# Shaping a minibinder against NrdR

The target is the transcriptional repressor NrdR from an Actinomycetes bacterium, possibly just one domain of it: MHRFTTFERMDEVPLMITKTKGTRESFDRGKLISGVMAAAKGRPIDDDAVNALADSVEEELRLGGGGDVPSTRVGLAVLDRLRELDEVAYMRFASVYKNFDGAQDFQREAALLDKSPVS

The starting design is a 92-residue minibinder: SKKKKILQQILAILAKYWIKYPLDPRKAAKLSKDALKELKDENEDDEELREIAEEALEKLEEIEKEDDDDIFATKFLKFFKKIAKALEEEEQ

Modelled complex:
């Protein structure tokens, strides 16, 4: 088992997030955690689970190429983990992140929530 | 089909208030009930619509008996998903 001597990650390259309009910002773990906590308000999801989610998302983004990551990949990575934690938190996060406008958005997302577990 | 259109109307009501009040499912459910009652009142001659809307109202009233906010939110989402599933089946 790895001890924490690896400092848990390779940090020499900043993880940058590219918005859909082309602006860039650094990956902000605190901002990600705050967004997840807002979606998880009142849900049986403790701080340890949220921190583990953030670690897992950051690791996925670094392994998937690192450096410059589209903001859409960040949101989808969060949704993948929330699907396994809490369906209400998942749907809340999805409704904001994907800018739901009506019934069709919900119907499509509910179908995704029910169908595609990794097996 | 006529049932498909009715389910579309009901789902549109639920989605409207979920999107507007994602952190307040009790308010979303209450407003959805008010809108469903209005839908029934606006369609006095449509027996199928009135029956399906009444079933939806009865389920929401059952969910409103839940005192635990976490369980309420879970039940409301499950009901919402059930309507979405029923619509999907009608679209086949």
């Amino acid at each position: 088992m790895h001890r924490f001597t690896t400092f848990e990650r390779m940090d020499e390259v900043p993880l940058m997030i590219t918005k859909t309009k082309g602006t860039r910002e650094s990956f902000d773990r605190g901002k990600l955690i705050s967004g997840v906590m807002a979606a998880a308000k009142g849900r049986p999801i403790d701080d340890d689970a949220v921190n583990a989610l953030a670690d897992s998302v950051e690791e996925e983004l670094r392994l998937g190429g690192g450096g410059d990551v589209p903001s859409t990949r960040v949101g989808l990575a969060v949704l993948d983990r929330l699907r396994e934690l809490d369906e209400v938190a998942y749907m809340r996060f999805a409704s904001v992140y994907k800018n739901f406008d009506g019934a069709q958005d919900f119907q499509r997302e509910a179908a995704l929530l029910d169908k595609s577990p990794v097996s | 089909s006529k049932k498909k259109k009715i389910l579309q109307q009901i789902l549109a009501i639920l989605a409207k208030y979920w999107i507007k009040y994602p952190l307040d499912p009790r308010k979303a459910a209450k407003l959805s009930k008010d809108a469903l009652k209005e839908l029934k009142d606006e369609n006095e001659d449509d027996e199928e619509l009135r029956e399906i809307a009444e079933e939806a109202l009865e389920k929401l009233e059952e969910i409103e008996k839940e005192d635990d906010d976490d369980i309420f939110a879970t039940k409301f989402l499950k009901f919402f998903k059930k309507i979405a599933k029923a619509l999907e089946e009608e679209e086949q």

The site takes in the target's residues 38 to 43 and a stretch from Glu87 to Asp114, mixing hydrophobic side chains such as Val88, Met91 and Phe106 with charged ones. The binder meets it with helix 1, the loop that follows, and helix 4. Each step is compared with the parent sequence, meaning the best design so far. All structures and binding changes here are computed, not observed.

## Step 1: L77R

The binder's Leu77, in helix 4, rests against the target's Glu87, Val88, Met91 and Phe106. Which binds more tightly, the L77R variant or the parent sequence?

Prediction: The parent sequence, by a wide margin. The variant cannot be placed reliably on the target. Arginine probably brings a charge into a largely hydrophobic patch, a cost that nearby Glu87 cannot repay.

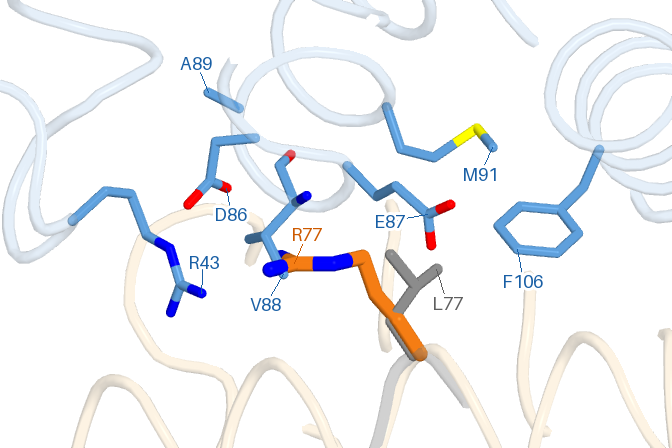
L77R laid onto the earlier design's pose near Glu87, Val88, Met91 and Phe106, with the old side chain gray, the new one orange and target residues blue. Dashes in these pictures mark polar contacts in a single prediction; some don't hold up in repeat predictions, and the text doesn't count them.

## Step 2: T74M

Thr74, in the binder's helix 4, makes a hydrogen bond to the target's Arg43. If the T74M variant were built, would it beat the parent sequence?

Prediction: Probably not; it would fall short. Methionine only grazes Arg43 and Val88, and its extra length apparently cannot make up for the missing hydrogen bond.

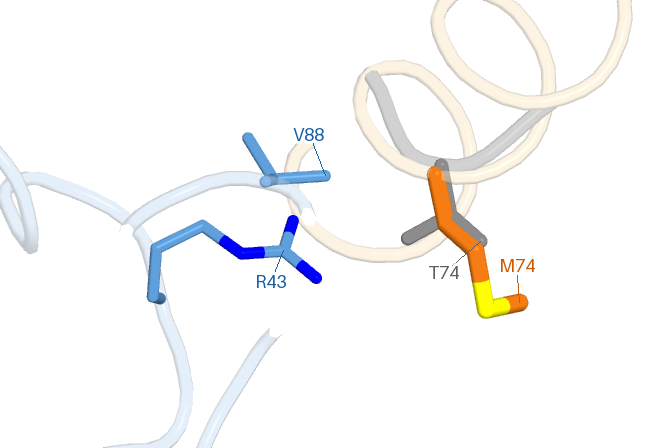
T74M beside the target's Arg43 and Val88.

## Step 3: K81W

The binder's Lys81, in helix 4, forms salt bridges with the target's Glu87 and Asp114. Suppose we claim that K81W impairs recognition. Is that true?

Prediction: True, and severely. No dependable pose emerges. Tryptophan cannot pair with the acids as lysine does, and its bulky ring may also crowd them.

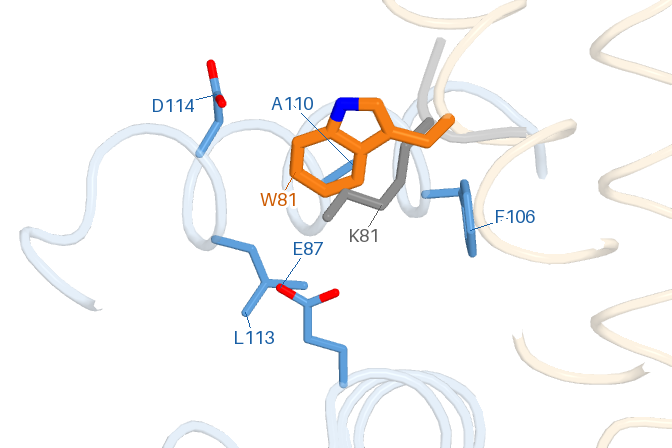
K81W among the target's Glu87, Phe106, Ala110, Leu113 and Asp114.

## Step 4: A12F

Ala12, in the binder's helix 1, just brushes the target's Ala103. What should A12F do to affinity?

Prediction: A large decrease, with the binding arrangement left uncertain. The ring may be too big for the space, so a light contact need not mean there is room to fill.

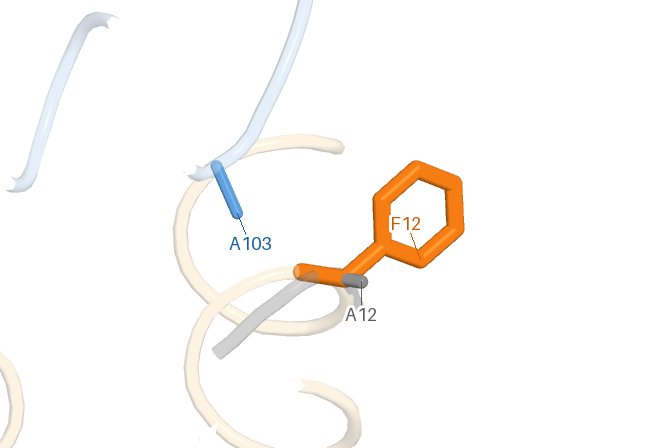
A12F next to the target's Ala103.

## Step 5: W18F

The binder's Trp18, in helix 1, lies against the target's Met91, Arg92 and Phe106. Between the W18F variant and the parent sequence, which holds the target more tightly?

Prediction: The parent sequence. The variant yields no trustworthy pose, so the reason is tentative, but a single ring may cover this broad patch less well than tryptophan's fused pair.

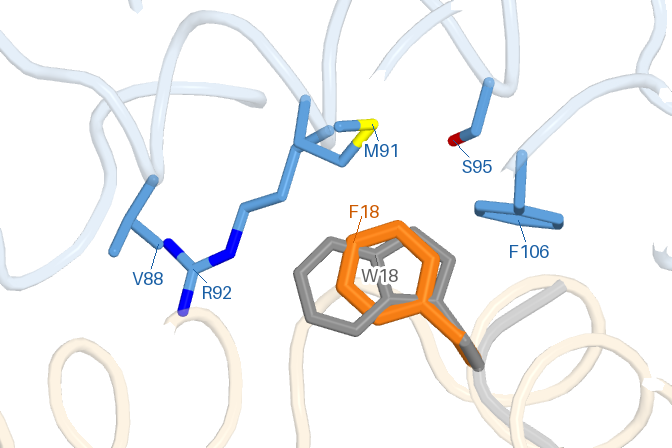
W18F with the target's Val88, Met91, Arg92, Ser95 and Phe106.

## Step 6: K78R

Lys78, in the binder's helix 4, has no lasting contact with the target. Would a K78R variant outdo the parent sequence?

Prediction: Most likely, yes. Arg78 leans on the target's Glu87 and forms a salt bridge with it, while the binder's Asp70 gains a salt bridge to the target's Arg43. Arginine's longer reach and broad charged tip probably engage an acid that lysine misses. K78R joins the parent sequence.

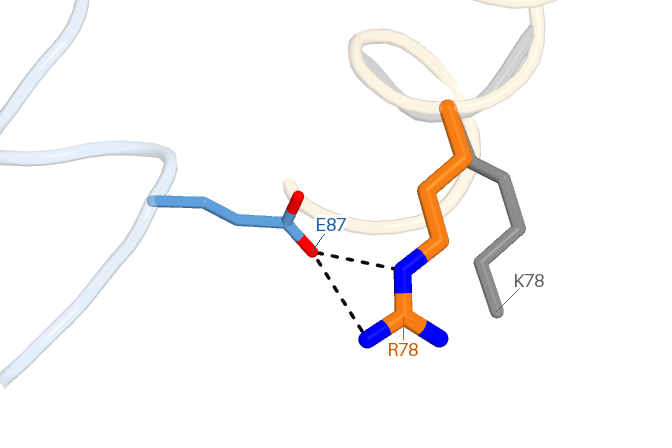
K78R beside the target's Glu87.

## Step 7: T74D

T74D puts an acid in place of the binder's Thr74, the hydrogen-bonding partner of the target's Arg43. True or false: this impairs recognition?

Prediction: True, recognition would suffer. Despite its opposite charge, Asp74 forms no salt bridge with Arg43, making only faint contact with it and Val88. The binder's Arg78 also loses hold of the target's Glu87, perhaps because the new acid competes for it.

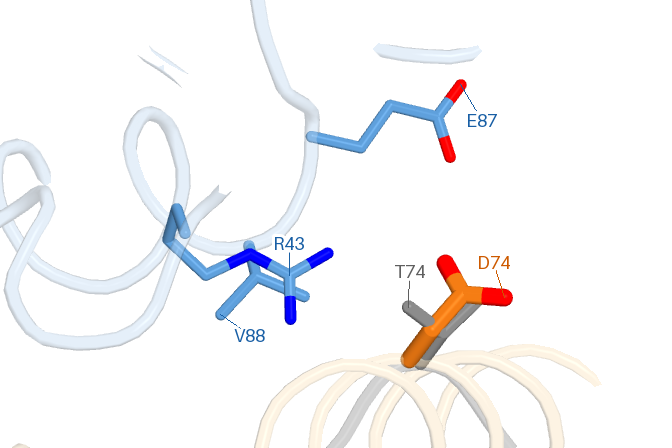
T74D near the target's Arg43, Glu87 and Val88.

## Step 8: A15V

The binder's Ala15, in helix 1, sits against the target's Gly102 and Ala103. What change in affinity do we expect from A15V?

Prediction: None to speak of. Valine keeps both contacts and reaches Phe106. Elsewhere, the binder's Trp18 gains the target's Ser95, Leu23 swaps Arg92 for Lys41, and Ile19 loses Asp101 and Gly102. Gains and losses seem to cancel, and the parent sequence keeps alanine.

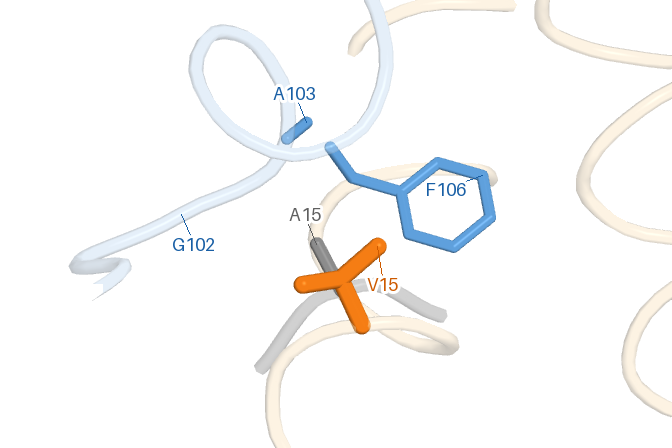
A15V with the target's Gly102, Ala103 and Phe106.

## Step 9: W18F

With Arg78 in the binder, its Trp18 rests on the target's Met91 and Arg92. Compare W18F with the parent sequence in this setting: which binds more tightly?

Prediction: The parent sequence does. Phe18 touches the same residues, so the contacts alone do not explain the loss. The smaller ring may simply bury less surface.

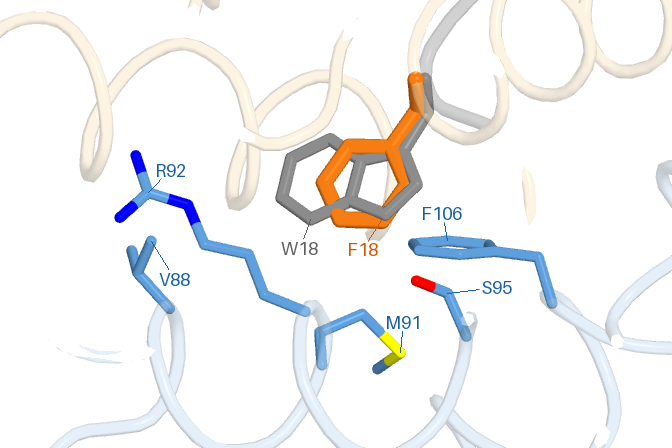
W18F near the target's Val88, Met91, Arg92, Ser95 and Phe106.

## Step 10: T74V

T74V swaps the hydroxyl of the binder's Thr74 for a methyl, where threonine hydrogen-bonds to the target's Arg43. Would this variant beat the parent sequence?

Prediction: Probably not; it would bind less well. Valine only skims Arg43, Glu87 and Val88. Since the two side chains have nearly the same shape, the hydroxyl looks like the part that matters.

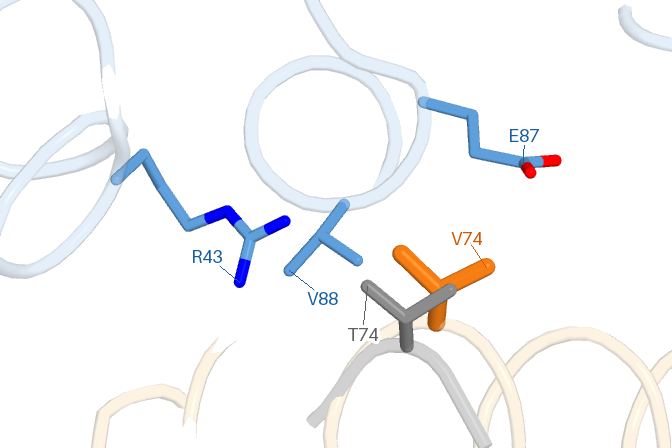
T74V beside the target's Arg43, Glu87 and Val88.

## Step 11: T74G

T74G removes the side chain of the binder's Thr74, which reaches the target's Arg43. Is it true that recognition would be impaired?

Prediction: Yes, it would. Glycine is scarcely in touch with Arg43 and Val88 and may also loosen the helix. The likely common cause across methionine, aspartate, valine and glycine is the lost hydrogen bond.

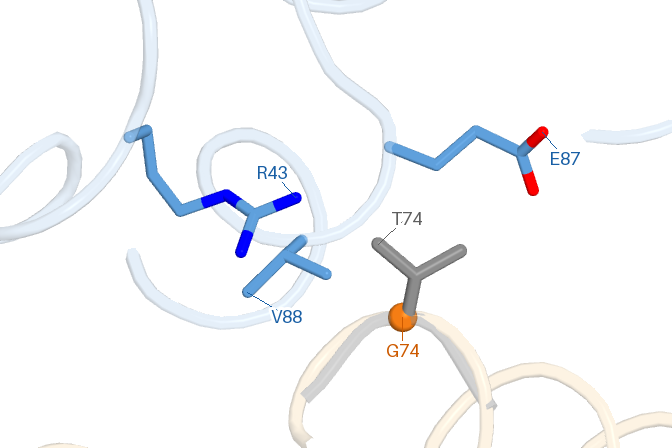
T74G with the target's Arg43, Glu87 and Val88.

## Step 12: I19R

The binder's Ile19, in helix 1, nestles against the target's loop at Phe100, Asp101 and Gly102. How should affinity respond to I19R?

Prediction: With a steep decrease. Arg19 makes only glancing contact with Ser95 and Phe100, and no salt bridge to Asp101. The binder's Asp70 also loses its salt bridge to the target's Arg43. This loop seems to prefer a compact hydrophobic partner to a long, charged one.

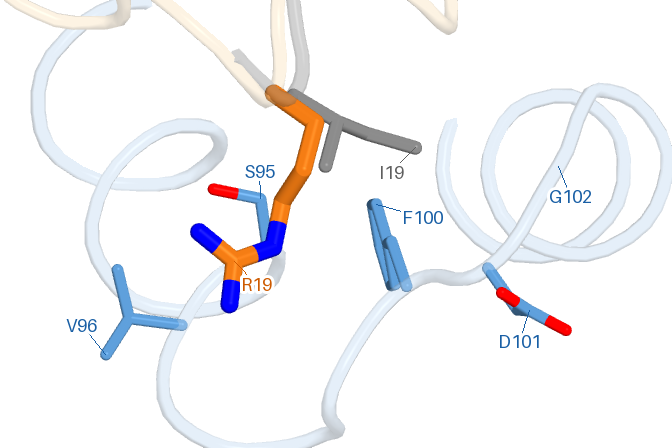
I19R near the target's Ser95, Val96, Phe100, Asp101 and Gly102.

## Step 13: L23Y

Leu23, in the binder's loop after helix 1, leans on the target's Arg92. Which is the tighter binder, the L23Y variant or the parent sequence?

Prediction: The L23Y variant. Tyrosine keeps Arg92 and extends to Ala38 and Ala39. The ring probably covers enough new surface to outweigh a loss elsewhere, the salt bridge from the binder's Asp70 to the target's Arg43. L23Y is carried forward.

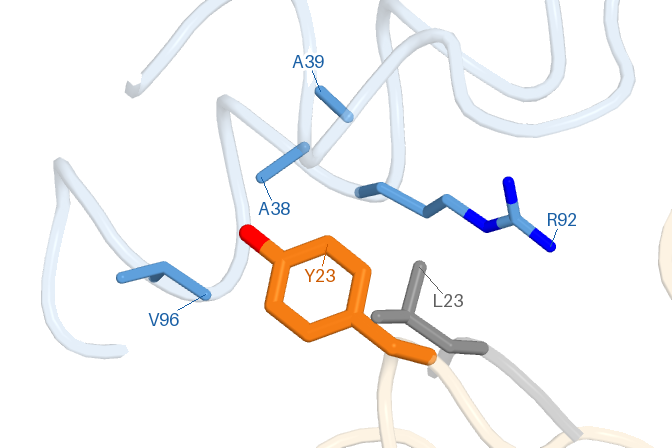
L23Y among the target's Ala38, Ala39, Arg92 and Val96.

## Step 14: L87I

The binder's Leu87, late in helix 4, now makes only light contact with the target's Gln107. If built, would the L87I variant outperform the parent sequence?

Prediction: Probably not; it would lag behind. Isoleucine touches Gln107 just as lightly, but the binder's Lys81 comes away from the target's Phe106. Branching close to the backbone suits helices less well and may shift this one, though the local contacts explain little.

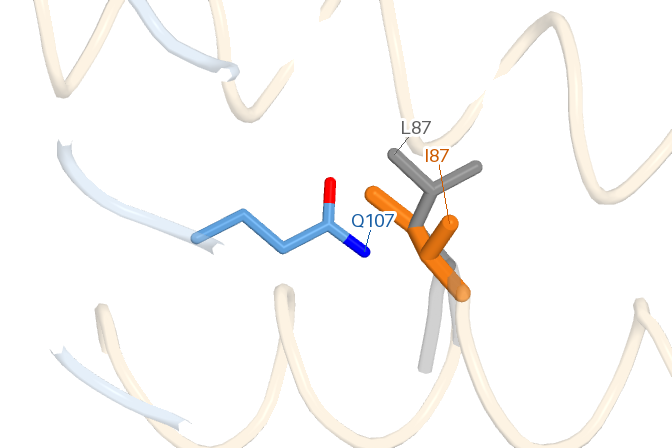
L87I next to the target's Gln107.

## Step 15: F80M

Phe80, in the binder's helix 4, presses on the target's Phe106. Consider the claim that F80M impairs recognition. Does it hold?

Prediction: No; recognition would improve. Met80 keeps the contact with Phe106. The binder's Trp18 gains the target's Ser95 and Phe100, and Tyr23 hydrogen-bonds to the backbone of Ala38, although Ile19 loses Asp101. Flexible methionine may let the neighboring parts settle more closely. F80M enters the parent sequence.

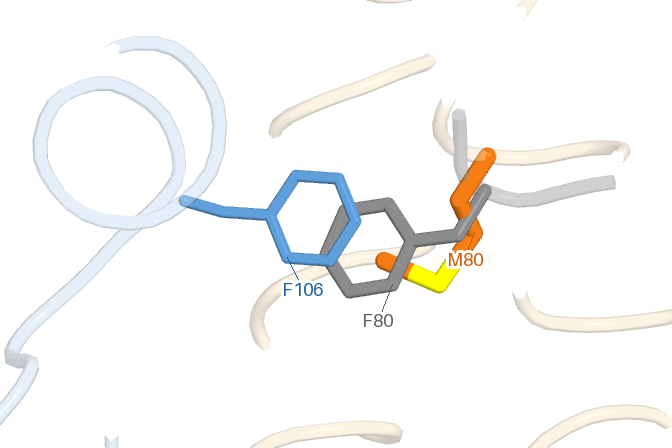
F80M against the target's Phe106.

## Step 16: D67P

The binder's Asp67, in the loop before helix 4, makes no regular contact with the target. What is the expected effect of D67P on affinity?

Prediction: Essentially none. Proline also stays clear of the target, and the binder's Tyr23 slips off the target's Lys41 at no evident cost. The loop seems to tolerate a stiffer residue without benefiting, so Asp67 stays.

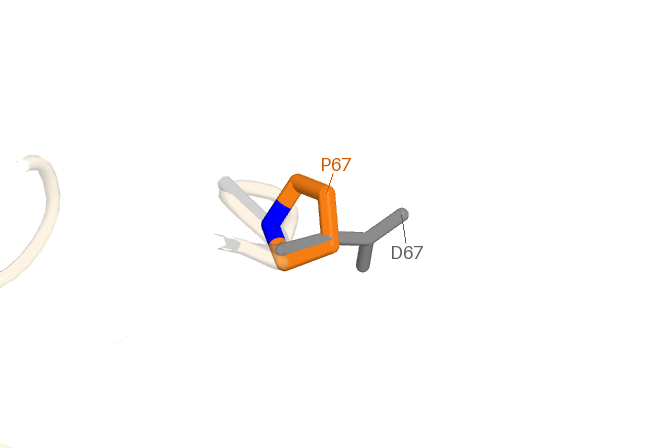
D67P, with no target residue close enough to be drawn.

## What this target wants from a binder

The best design carries K78R, L23Y and F80M. Its modelled interface is a confident one, and it is predicted to bind far better than the start.

Its sequence is: SKKKKILQQILAILAKYWIKYPYDPRKAAKLSKDALKELKDENEDDEELREIAEEALEKLEEIEKEDDDDIFATKFLRFMKKIAKALEEEEQ

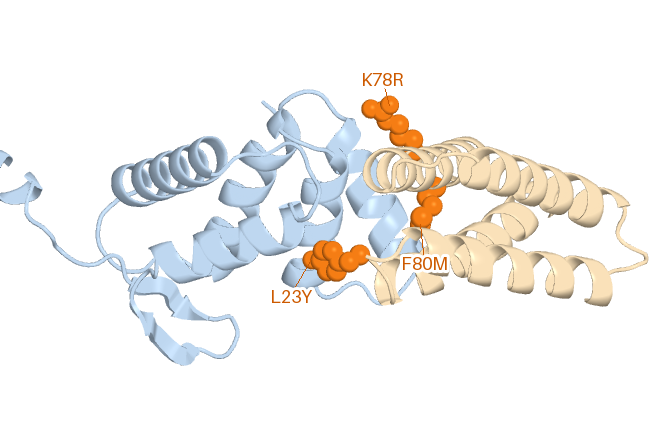
The whole final complex, with the target pale blue, the binder pale orange and the side chains that differ from the start as orange spheres.

The predictions favor a hydrophobic center over the target's Val88, Met91, Phe100 and Phe106. The binder supplies it with a broad tryptophan at 18, compact nonpolar side chains at 19 and 77, and a flexible methionine at 80. Facing the target's Ala103, small residues suit binder positions 12 and 15, with valine tolerated at 15.

Around that center, they favor well-placed polar groups. The binder's Lys81 pairs with the target's Glu87 and Asp114, Arg78 also engages Glu87, and Thr74 hydrogen-bonds to Arg43. The binder's Tyr23 spans the target's Ala38 and Arg92, offering both a ring and a hydrogen bond.

They disfavor arginine at binder positions 19 and 77, bulky rings at 12 and 81, a smaller ring at 18, isoleucine at 87, and every replacement tried for Thr74. An opposite charge nearby is not enough: in these models, a charged side chain helps where it reaches its partner without giving up existing packing or a hydrogen bond.